# Side-chain replacements in a nanobody against Zinc finger SWIM domain-containing 7

The target was Zinc finger SWIM domain-containing 7 from rosids, possibly a single domain of the full protein. The site was a mostly helical surface with both hydrophobic and charged side chains.

Target sequence: MTASHLVAESVWKTIESTHSVNEEQLSILHFLFGKNFERATRIVDQRGVKKISGEPSGRFVFQCKHQLAARLAGSLGACIEVKVSDEQLAVLLSEL

Starting nanobody (VHH): QVQLVESGGGLVQAGGSLRLSCAASGRTDDPYIMGWFRQAPGKEREFVAAIVGSSNNTYYADSVKGRFTISRDNAKNTVYLQMNSLKPEDTAVYYCAALVREKKLGLPFYIQYWGQGTQVTVSS

This is the structural model for those sequences.
Amino acid sequence: MTASHLVAESVWKTIESTHSVNEEQLSILHFLFGKNFERATRIVDQRGVKKISGEPSGRFVFQCKHQLAARLAGSLGACIEVKVSDEQLAVLLSEL
Amino acid sequence: QVQLVESGGGLVQAGGSLRLSCAASGRTDDPYIMGWFRQAPGKEREFVAAIVGSSNNTYYADSVKGRFTISRDNAKNTVYLQMNSLKPEDTAVYYCAALVREKKLGLPFYIQYWGQGTQVTVSS
């Protein structure tokens, strides 16, 4: 794990616990990850992260290959919400 | 455009100290974050330390905590990296970086600028 990932983890934990992000937190993530974080913000702005939830279990997965984008969107509640059956969710997970 | 000029690098014996400086020029706005990365031969560039201009909150890589201190002067356009208890593994080119905010709709947009680098060599 890189130095950037280790430092960023404490920032992520705060964002996740408060369900909000302030400008300082965004800027330090940008400073640490550079263009990869820029790409993540564009994906989130364009509604490119889906949260797919299974019923009745409530288990879920994010449909997005960009890890930073999925974490950012999940933390901010900025995902497109999709509900499927638990059987359909199992099929999706087998294809990942 | 922002220009970053590092100074203070050099050769020092293990256990010694150096103080790096980075002066930002070319814009009237303060950089939102300034900090340091380093790159040893054959290795990828790694984060060292950062300071947020508005809050003075600081962030450090685990490998330098307790030994390095980042600070900013009252003018807010110069940052320092005080490096104490230096080890041979601290040998690297040290790059200053600054993150400058752009005005955009949506999430904040930033441009990151880099200095030319200054060599730090720690001998046994």

All structures and binding effects described here were predicted, and none was measured. Numbering runs sequentially along each chain and follows no antibody scheme. A script chose the replacements, and each candidate was built from, and compared with, the best design so far.

## CDR1 and CDR2 over the hydrophobic patch

The first candidate, I33L in CDR1, left the modelled interface about level with the start. Leucine lay against target S27, I28 and F31, as isoleucine had, which is unsurprising for an isomer. Contacts appeared elsewhere, including a backbone hydrogen bond from binder L107 to target D45, but brought no clear advantage, and I33 stayed.

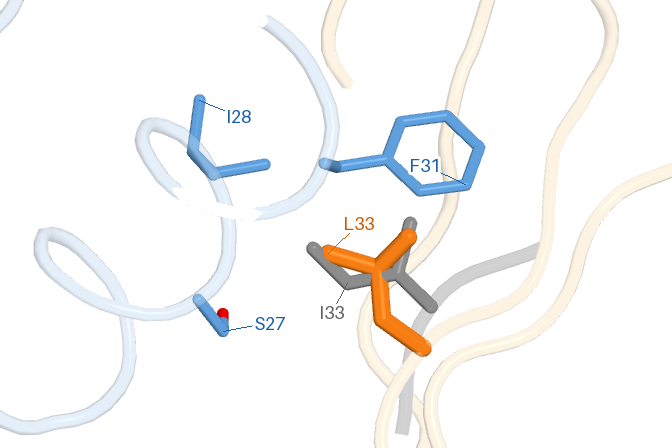
Binder I33L beside target S27, I28 and F31, with the old side chain in gray, the new one in orange and target residues in blue. The close-ups each come from a single predicted structure, whose polar contacts are dashed; a bond that most other predictions lack is treated as absent in the text.

Y59W in CDR2 also made little difference and was not kept. The tyrosine had rested on target V7 and I28 while hydrogen bonding to E24. Tryptophan gave up that bond but extended the packing to target V11, so the gain and loss may have cancelled.

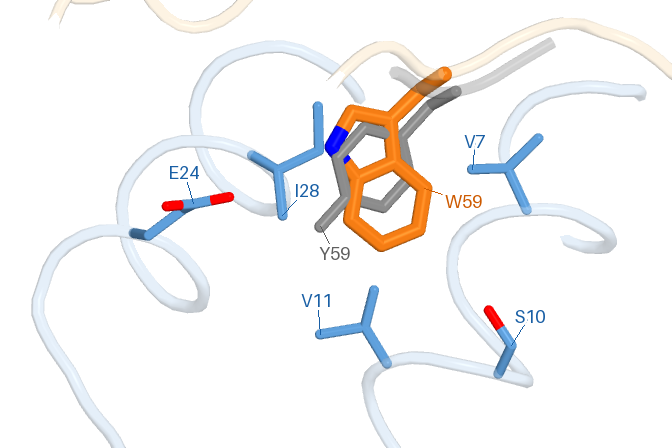
Binder Y59W with target V7, S10, V11, E24 and I28.

With Y59I, the calculation again showed no real preference. Isoleucine still reached target V7 and I28, although the hydrogen bond to E24 disappeared, as did the packing of binder N57 against that glutamate. Neither the ring nor the hydroxyl seemed essential here, but the tyrosine remained.

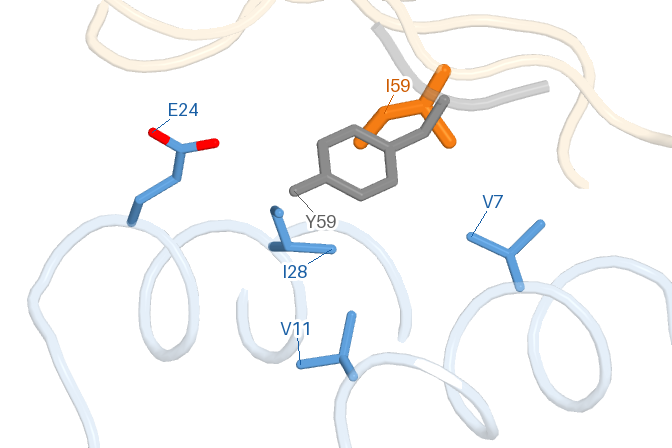
Binder Y59I with target V7, V11, E24 and I28.

The CDR1 pair I33V/G35T was strongly disfavored and was discarded. Binder I33 had covered target S27, I28 and F31, while G35 only grazed F31. Afterwards the nanobody could not be placed reliably, leaving no new contacts to inspect. Threonine may have crowded a space that glycine left open, but the two replacements were not tested separately.

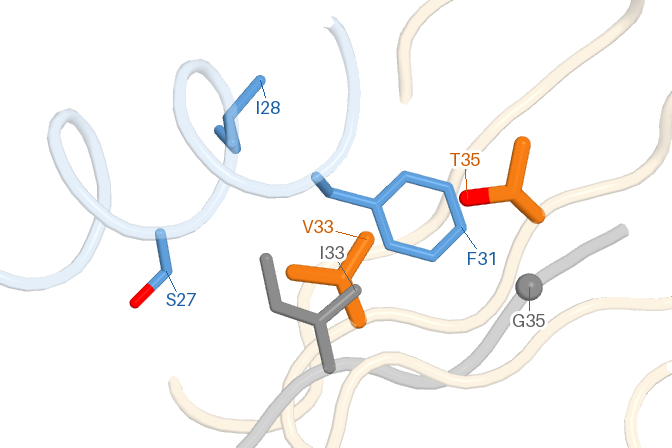
Binder I33V/G35T with target S27, I28 and F31.

With I33T, the modelled interface improved. Threonine stayed against target F31, let go of I28 and turned the packing contact with S27 into a hydrogen bond. Having both a methyl and a hydroxyl plausibly suited a spot between an aromatic ring and a serine.

Elsewhere, binder V52 picked up target I28, and binder L107 met V44 and bonded through its backbone to D45. Some contacts faded, including the bond from binder Y59 to target E24. I33T was carried forward as the best design so far.

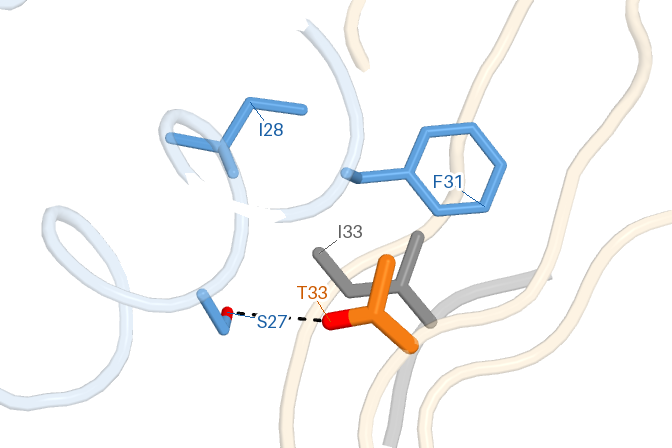
Binder I33T with target S27, I28 and F31.

## The loops along the helix from E23 to F31

Y59R/L99D, spanning CDR2 and CDR3, came out about even and was not adopted. Arginine preserved the packing against target V7 and I28, presumably through its aliphatic stem. Binder L99 had lain across target S27, H30 and F31. Aspartate lost S27 but still touched F31, and it formed hydrogen bonds to H30 and the F31 backbone. The cost of partly burying a charge may have offset those bonds.

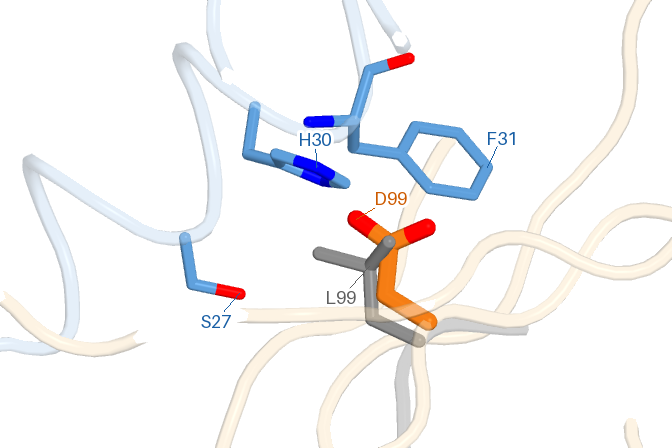
Binder L99D with target S27, H30 and F31.

The calculation was similarly indifferent to Y32K/Y59S, in CDR1 and CDR2. Binder Y32 had leaned on target E23, E24 and S27, whereas lysine found no lasting partner. Serine at 59 only brushed target V7 and I28. Both tyrosines stayed, although losing their packing so cheaply suggested that neither was an anchor.

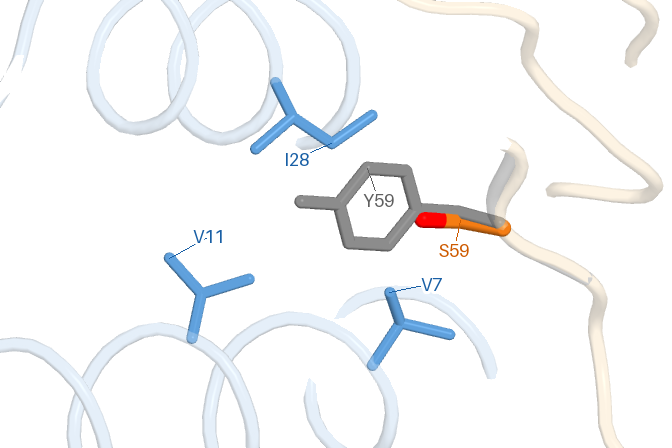
Binder Y59S with target V7, V11 and I28.

R101N in CDR3 made the modelled interface deteriorate. A salt bridge to target E23 became a hydrogen bond from a neutral side chain, and binder Y32 came away from target E23, E24 and S27. Arginine's charge and reach probably both mattered beside this glutamate, and R101 was retained.

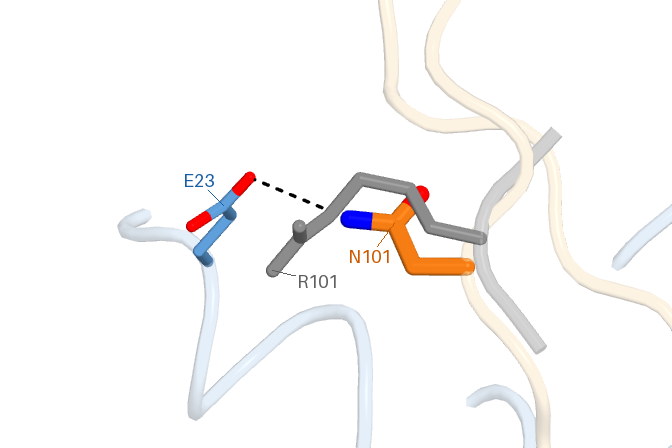
Binder R101N with target E23.

## CDR3 near R42 and D45, and CDR2 near E24

L105W in CDR3 had no appreciable effect and was set aside. Leucine and tryptophan alike made only glancing contact with target D45, so the larger ring apparently had little surface to cover.

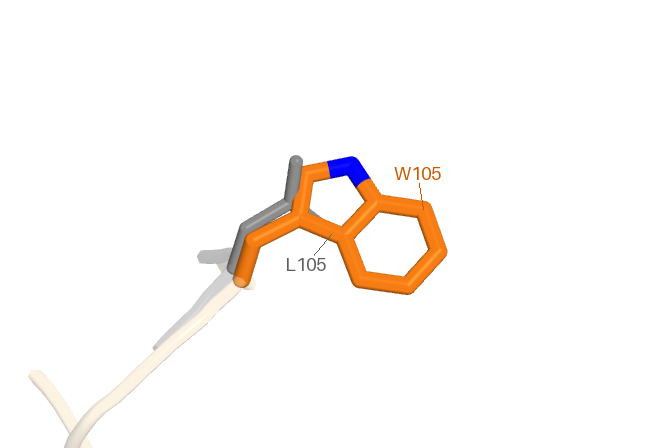
Binder L105W, with no target residue near enough to be drawn.

The next candidate, N57H/P108V, was disfavored by the calculation and dropped. In CDR2, histidine maintained asparagine's hydrogen bond to target E24. In CDR3, proline had sat against target E23 and L26, but valine held no steady contact, and neighboring binder L107 lost its hold on target V44 and D45. Proline restricts the backbone and may have kept the loop in shape, though a cost from histidine could not be excluded.

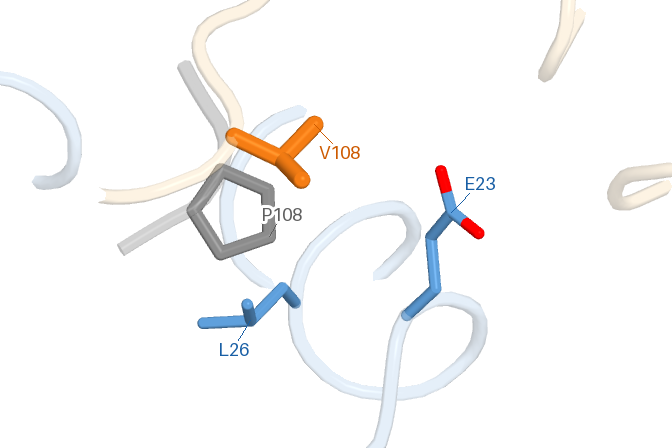
Binder P108V with target E23 and L26.

After K104W in CDR3, the modelled interface stood about where it had. Lysine had placed a positive charge near target R42. Tryptophan packed against that arginine instead, and the backbone of binder L107 gained a hydrogen bond to it. These contacts looked helpful and did not explain the flat result. K104 stayed.

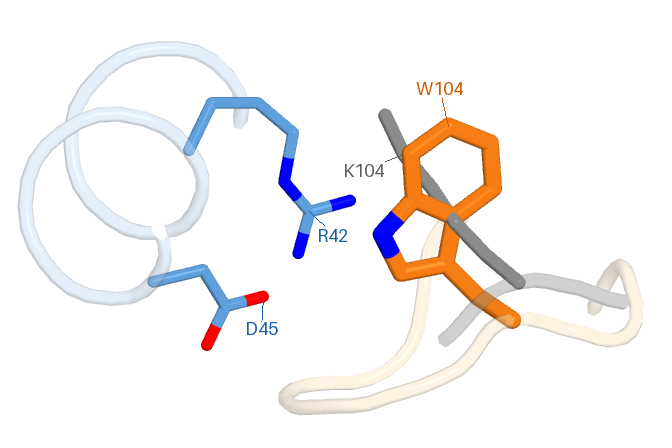
Binder K104W with target R42 and D45.

N57Y/G106Q was neither favored nor disfavored, and was not taken forward. Tyrosine in CDR2 lost the hydrogen bond to target E24, while position 106 in CDR3 remained at the fringe of D45. Binder L107 withdrew from target T41, V44 and D45, perhaps balanced by new packing of binder Y59 on target V11 and binder Y110 on target E23.

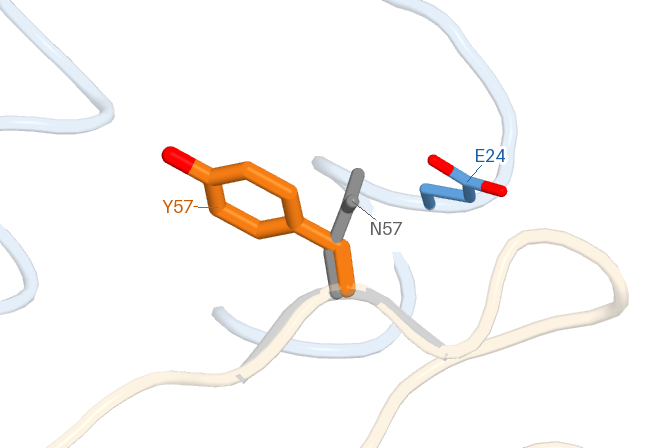
Binder N57Y with target E24.

## The base of CDR3 and CDR2 around I28 and F31

Q112H, near the end of CDR3, left the prediction essentially unchanged. In the best design so far, glutamine hydrogen bonded to the backbone of target F31. Histidine packed against that residue instead, apparently an even trade, so Q112 remained.

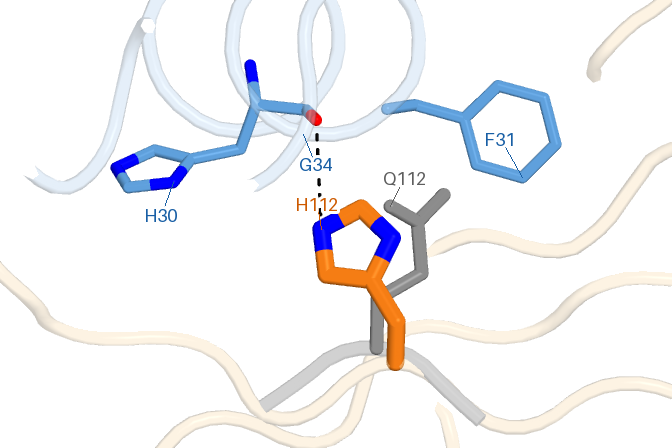
Binder Q112H with target H30, F31 and G34.

V52I/Q112R was favored by the calculation and joined I33T in the best design so far. In CDR2, isoleucine kept valine's contacts with target E24 and I28 and also reached S27. Arginine hydrogen bonded to the backbone of target F31 and L32 while lying against F31 and G34. The target helix ends here, and the exposed carbonyls at such an end generally suit a long, positively charged donor.

Binder Y59 also regained its bond to target E24, and binder Y110 bonded to S27, while binder Y32 lost its packing. Since the replacements arrived together, this candidate could not show how much each contributed.

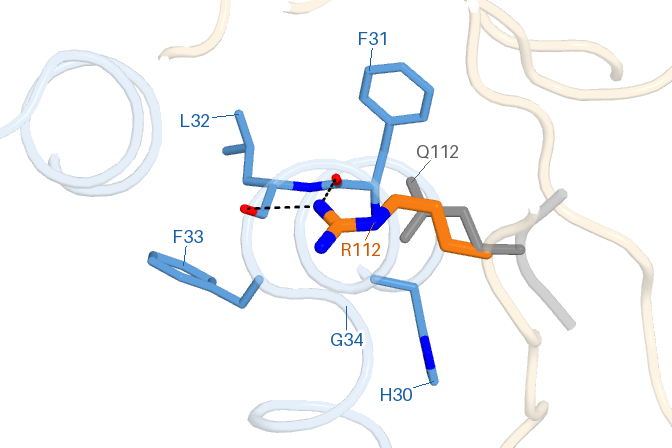
Binder Q112R with target H30, F31, L32, F33 and G34.

A97G, at the start of CDR3, proved roughly neutral and was not kept. Alanine's methyl had touched target F31, which glycine scarcely reached. The other binder residues surrounding that ring may have made the methyl dispensable.

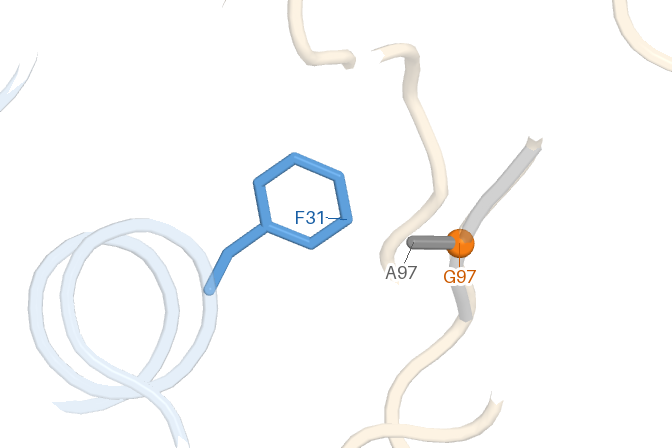
Binder A97G with target F31.

With R112V, the modelled interface deteriorated sharply. Arginine had engaged the target backbone at F31 and L32, whereas the valine candidate yielded no dependable binding arrangement, so R112 stayed. Glutamine, histidine and arginine had all been workable here, which suggested that short, branched, nonpolar valine lacked the necessary reach or polarity.

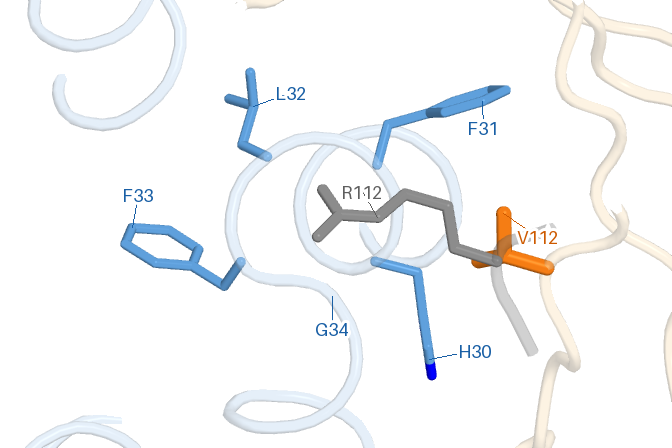
Binder R112V with target H30, F31, L32, F33 and G34.

## The interface as a whole

The best design overall was I33T/V52I/Q112R. The calculation favored it over the start by a wide margin, although confidence in its predicted interface was only moderate.

Final sequence: QVQLVESGGGLVQAGGSLRLSCAASGRTDDPYTMGWFRQAPGKEREFVAAIIGSSNNTYYADSVKGRFTISRDNAKNTVYLQMNSLKPEDTAVYYCAALVREKKLGLPFYIRYWGQGTQVTVSS

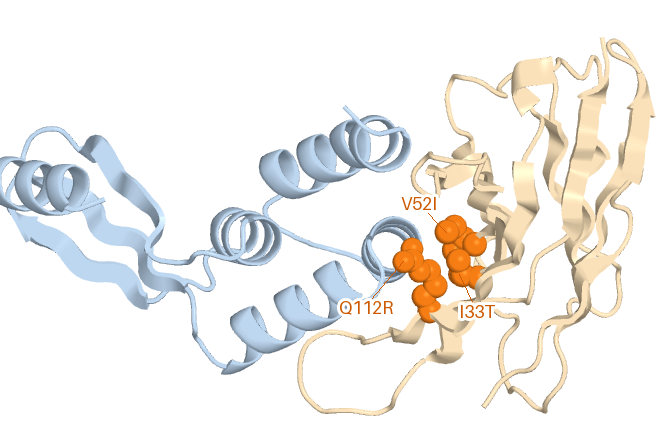
The whole final complex, with the target in pale blue, the binder in pale orange and the side chains of I33T, V52I and Q112R as orange spheres.

The predictions favored a binder that surrounded target F31 with largely nonpolar surface, supplied by framework F37 and F47 together with T33, A50, A97 and L99. The framework pair was never varied, so its role rested on contacts alone. At binder position 33, threonine was preferred to isoleucine, while leucine offered no gain. Its hydrogen bond to target S27 was absent from the final model, however, and may not have been the whole reason.

Around that center, the calculation favored a long polar side chain at binder 112 facing the helix end, with the best result from arginine combined with isoleucine at 52. It also preferred arginine at 101 opposite target E23. Binder S55, N57 and Y59 supplied hydrogen bonds to target E24, while L107, P108, F109 and Y110 spread CDR3 across the surface between target L26 and D45.

The replacements to avoid, by these predictions, were R112V, R101N and the pairs I33V/G35T and N57H/P108V. Binder position 59 accepted very different side chains, and tryptophan at 59, 104 or 105 brought no clear computed benefit, so the predictions gave no reason to add bulk at those positions.